# Shaping a small binder for a CarD-like domain

The target is a CarD-like/TRCF RNAP-interacting domain-containing protein from Butyricicoccus.

Target sequence: MYQAGDLIMYGSTGVCRVESVGKLDGNPRDNTQYYKLAPVFDTETIYTPIDTKAFMRPVMTREQAEELIARIPDIPEDVCGGCDIKMLSERYRACLNTHENDDLIRLIKSVYLKNERSIKAGRHMGQIDQQYMKRAEKLLYGELAVALDMEFDQIQPYIKKRMGHAKKKTAES

Starting minibinder: QEREALSLSEIAELFGEDDVNFTIIERRRDGKRYIFVYAEDGGNYNLVYTFVMENDKYYLYYAEEYRQ

Computed backbone of the complex, before any changes:
């Protein structure tokens, strides 16, 4: 049971603040309790029943966020390999539906690799690739921004800096 | 535009099925407040209703055939 002030990951929306828990105003016949959610990076308001089957979990801690970033190099980039467009969409959806950050990273890395190959072949990134990568980035970078107390736009450069630092250490060893 | 205005309780009555979860999303666009109602179907949300809120009343703007 979440309480007002809690920061959570909610469904496909991403990071939200729980604003309140209670009945919808002006509905005396509906005893359903709702979470009132405010997405951190959007201006919409979400009302969802407290017994919803939608995915919900707390935002990771700062320590967990740093540990996840450190693991990024070890995460496979194999979502796009050896499949047609129909199978590709199913794989992307599967990655998003696990609600696991490792799978979001797997998707993002796979799309970056595919896009790099497409550019070399004189093509553009496909609309399906763009759609799913954007959704995965919103979920991942949104949570990391909140966990690390950083702006959304600072997350990708921060990850890149951390990965560059790791490469420098390896080269010096 | 001259469609029926609904109270929040009347909107809740539209969602009277006990085995279907509904999520309500309120957004502001171009100075108007929209209410989007999504029904949960497995791991997906499906838009079922759209309301426009004017003067603390909701006007049905769009409805989808959700259940057969």

The site centres on a target strand running from T45 to P49, with loops nearby. The binder's first strand pairs with it, backbone to backbone, through I24 and E26, while binder R27 forms a salt bridge with target E44.

All structures and binding effects here come from computation, with nothing measured. Each candidate is compared with the baseline, the best design so far.

## 1. What does E to L at position 13 do?

E13, on the binder's first helix, forms a salt bridge with target R29. With leucine, the modelled interface deteriorates sharply, and no reliable binding pose emerges. Losing the charge pairing is a likely cause.

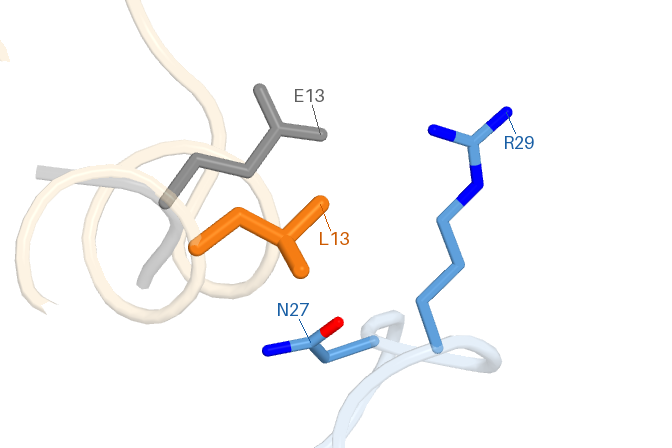
E to L at position 13 near target N27 and R29, overlaid on the baseline pose, with the old side chain gray, the new one orange and target residues blue. In every panel, a dashed line is a polar contact in that particular model; only those that persist from model to model count as bonds in the text.

## 2. How does S to A at position 9 fare?

On the same helix, S9 only grazes target G26 and N27. Predicted affinity is essentially unchanged, so the baseline stays. Alanine rests against target L24, G26 and N27, and its backbone hydrogen-bonds to N27, as does binder E13. The serine hydroxyl seems dispensable.

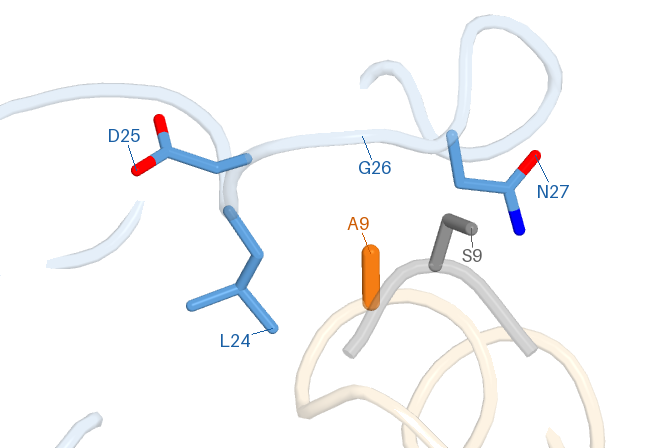
S to A at position 9 beside target L24, D25, G26 and N27.

## 3. What about L to F at position 8, E to K at 40 and Y to F at 45?

Binder L8, in the helix, has no consistent target contact. E40, on the second strand, lies against target K53, and Y45, on the third, brushes target Y10, T52 and A54. Predicted affinity is far lower, with no dependable pose. Lysine might repel K53, but the substitutions cannot be judged separately.

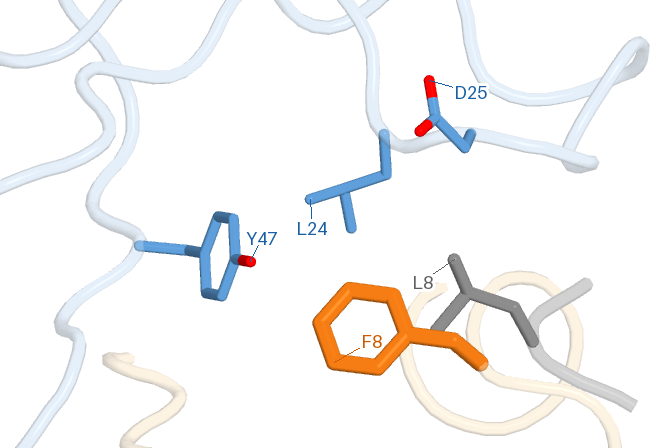
L to F at position 8, overlaid near target L24, D25 and Y47.

## 4. What comes of L to K at position 8, S to G at 9 and I to V at 25?

Binder L8 and S9 make little or no contact, while I25, on the pairing strand, sits against target E44 and I46. The modelled interface deteriorates badly, leaving the pose uncertain. Glycine can loosen a helix and lysine puts charge in a hydrophobic position, though neither is tested alone.

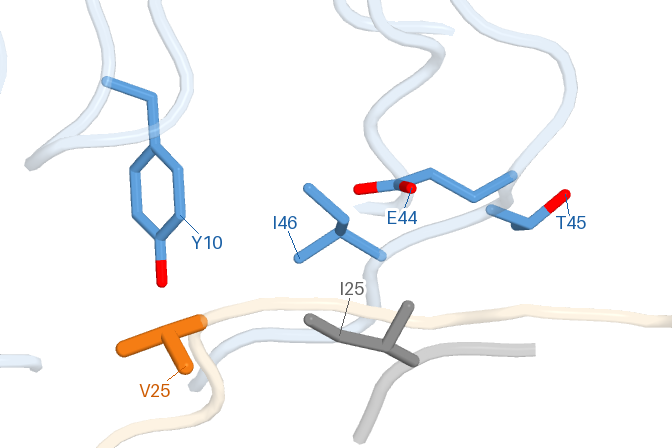
I to V at position 25, overlaid near target Y10, E44, T45 and I46.

## 5. What happens with T to F at position 23?

T23, on the binder's pairing strand, hydrogen-bonds to target T48. Predicted affinity is lower. Phenylalanine reaches target I46, and binder N21 and F22 gain packing, but I25 loses I46 and E40 loses K53. Binder E13 gives up its salt bridge and sits near the like-charged target D30. The ring, bulky and without a hydroxyl, probably unsettles the fit.

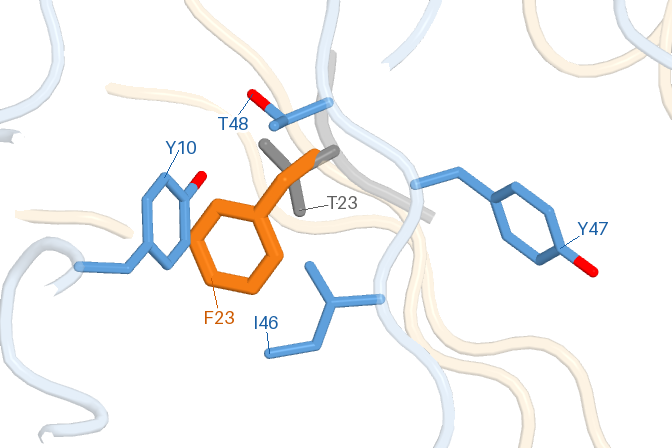
T to F at position 23 among target Y10, I46, Y47 and T48.

## 6. How do S to T at position 7 and G to Y at 16 play out?

Neither of these binder loop residues touches the target consistently. Predicted affinity holds about level, and the baseline stays.

The pose shifts, however. Y16 packs against target D30, T32 and Y34, hydrogen-bonding to D30 and Y34, while T7 skims target D25 and binder F22 gains target Y34 and P49. Meanwhile, binder E13 trades its salt bridge for a place near D30, T23 loses its hydrogen bond and I25 leaves target I46. Gains and losses appear to cancel.

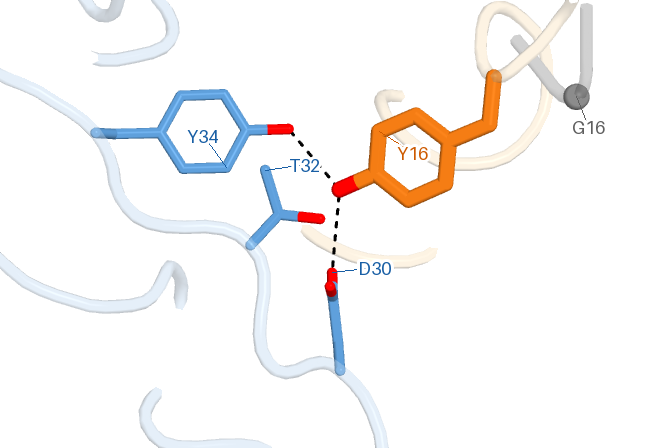
G to Y at position 16 with target D30, T32 and Y34.

## 7. What follows from E to R at position 40?

Binder E40 rests against target K53. This single substitution leaves predicted affinity much lower and the binder without a convincing pose. Placing a positive charge beside a lysine is a plausible problem, though losing the glutamate may be enough.

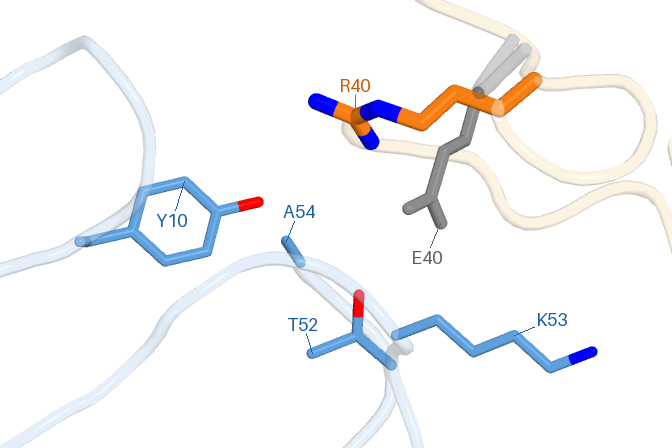
E to R at position 40, overlaid near target Y10, T52, K53 and A54.

## 8. What about E to Y at position 26 with E to P at 40?

Binder E26 pairs through its backbone with target T45, and E40 touches target K53. The modelled interface deteriorates severely, and no pose is trustworthy. Proline lacks the backbone NH that strands use to pair, so it may disturb the binder's sheet. Tyrosine's share is unknown.

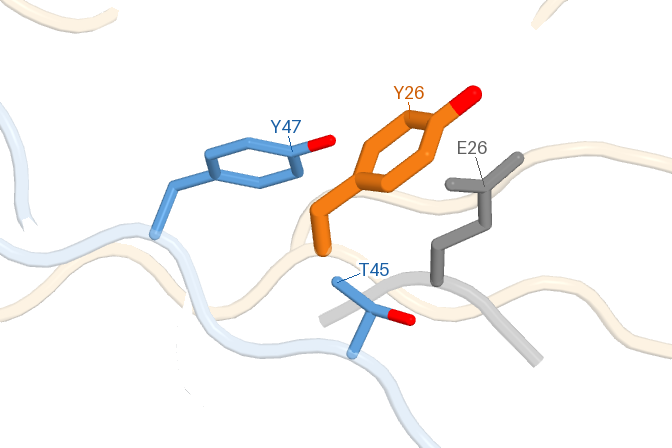
E to Y at position 26, overlaid near target T45 and Y47.

## 9. Where do E to Q at position 13 and N to F at 21 lead?

Binder E13 bridges to target R29, and N21, on the first strand, lightly touches target D51 and T52. Predicted affinity is far lower, without a credible pose. Glutamine removes the charge, as leucine does in candidate 1, but phenylalanine's bulk could also be responsible.

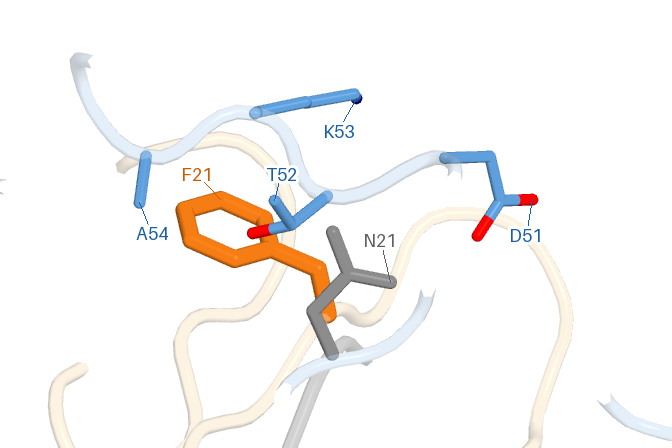
N to F at position 21, overlaid near target D51, T52, K53 and A54.

## 10. What does E to Q at position 26 do?

Binder E26 holds target T45 through its backbone. The modelled interface is about as good as before, and the substitution is not kept. Glutamine preserves the pairing and also leans on target Y47. Charge seems to matter little here, as suits a main-chain contact.

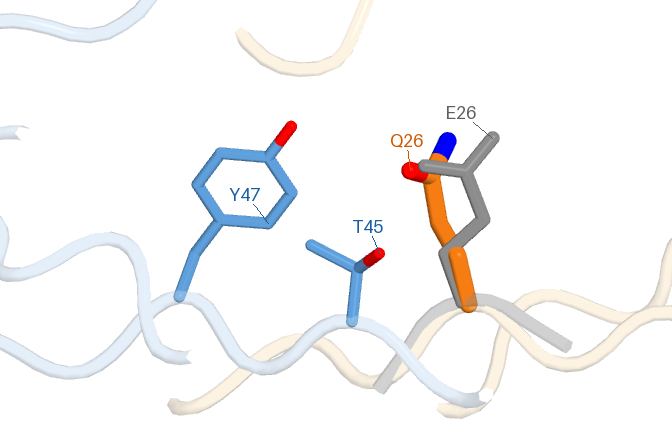
E to Q at position 26 beside target T45 and Y47.

## 11. How do S to A at position 9, N to L at 21 and I to V at 25 fare?

Binder S9 and N21 only skim the target's loops, while I25 contacts target E44 and I46. Predicted affinity is higher, making this the new baseline.

A9 hydrogen-bonds through its backbone to target N27, L21 packs against target P49 and D51, and V25 keeps isoleucine's partners. Leucine's hydrophobic contact may help, but although alanine alone is neutral, no single substitution can be credited.

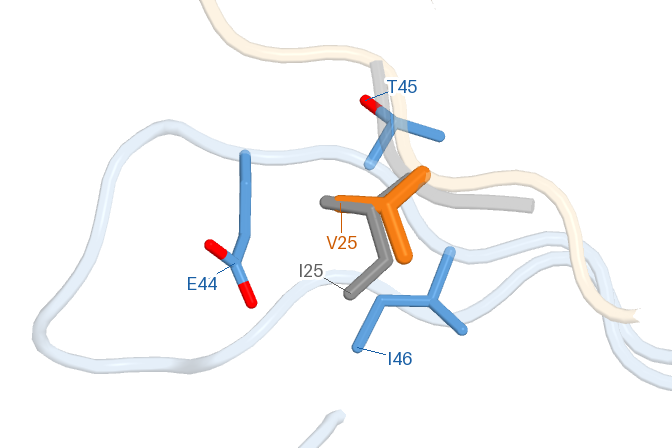
I to V at position 25 with target E44, T45 and I46.

## 12. What comes of E to Q at position 26 with E to T at 40?

Binder E26 pairs with target T45. In this baseline, E40 nestles against target T52 and K53, hydrogen-bonding to T52 and the K53 backbone. The modelled interface deteriorates drastically, with no reliable pose. Glutamine is tolerated in candidate 10, so suspicion falls on the short, neutral threonine. Every replacement tried at position 40 removes a negative charge, which may be the common problem.

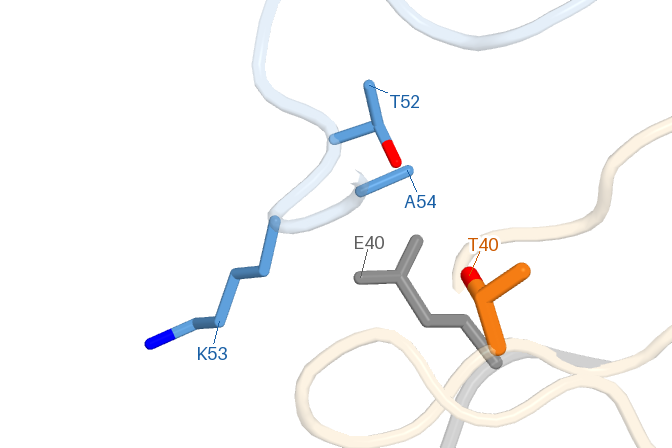
E to T at position 40, overlaid near target T52, K53 and A54.

## 13. What happens with D to I at position 41 and D to G at 56?

Binder D41, on the second strand, and D56, in a loop, make no lasting target contact. The modelled interface improves, and both substitutions are carried forward.

Neither new residue engages the target. Elsewhere, binder A9 gains a backbone pairing with target D25 and contact with G26, and F22 meets target Y34. Binder L21 loses P49 and D51, and T23 loses its bond to T48. The benefit may be indirect, since isoleucine suits strands and glycine suits turns.

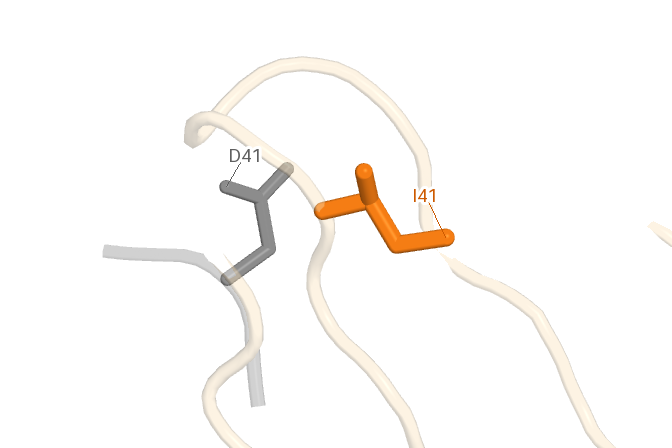
D to I at position 41, with no target residue close enough to draw.

## 14. What does G to Y at position 16 do on this baseline?

Binder G16 still has no consistent target partner. With tyrosine, predicted affinity is higher, and the baseline moves on. The ring lies against target T32, P49 and D51, and Y16 hydrogen-bonds to D51, apparently using surface that glycine cannot reach. Its partners differ from those in candidate 6, suggesting that its value depends on the surrounding design.

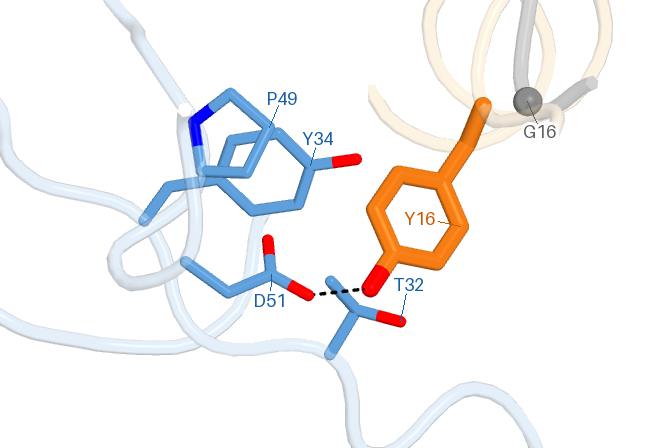
G to Y at position 16 among target T32, Y34, P49 and D51.

## 15. What about R to I at position 33 and A to V at 63?

Binder R33 and A63, on the second and fourth strands, lack regular target contacts. The modelled interface improves, and both substitutions stay. Neither new residue engages the target, and the only new encounter puts binder R67 near the like-charged target R93. Contacts do not explain the gain, though β-branched side chains may steady the sheet.

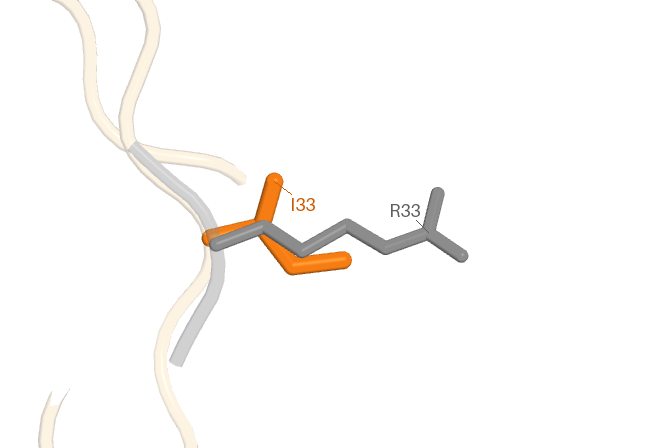
R to I at position 33, with no target residue near enough to show.

## What this target wants

Candidate 15 is the best overall, with a confidently modelled interface and far higher predicted affinity than the start.

Final sequence: QEREALSLAEIAELFYEDDVLFTIVERRRDGKIYIFVYAEIGGNYNLVYTFVMENGKYYLYYVEEYRQ

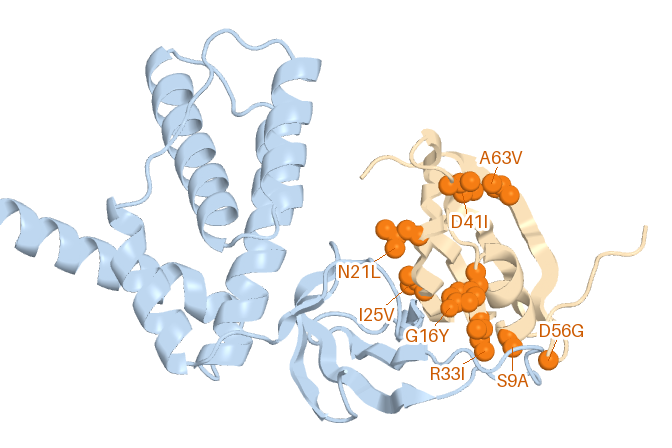
The final complex, with the target pale blue, the binder pale orange and side chains that differ from the start as orange spheres.

The predictions favor a binder strand paired with target T45 and Y47 through positions 26 and 24. Along it, R27 supplies a positive charge for target E44, valine suffices at 25, and a small polar T23 ends up hydrogen-bonded to target Y10. Hydrophobic F22 covers target Y34 and P49, while L21 finishes against K53 and A54.

On the helix, they favor hydrophobic L8 against target L24 and Y47, small alanines at 9 and 12, and glutamate at 13, which finally contacts target P28 and R29 without its original salt bridge. In the following loop, tyrosine at 16 offers both a ring and a hydrogen bond.

They argue against a bulky aromatic at 23 and against replacing E13 or E40, even though E40 has no steady contact in the final model. Away from the interface, they favor the combinations that place isoleucine or valine in the binder's strands.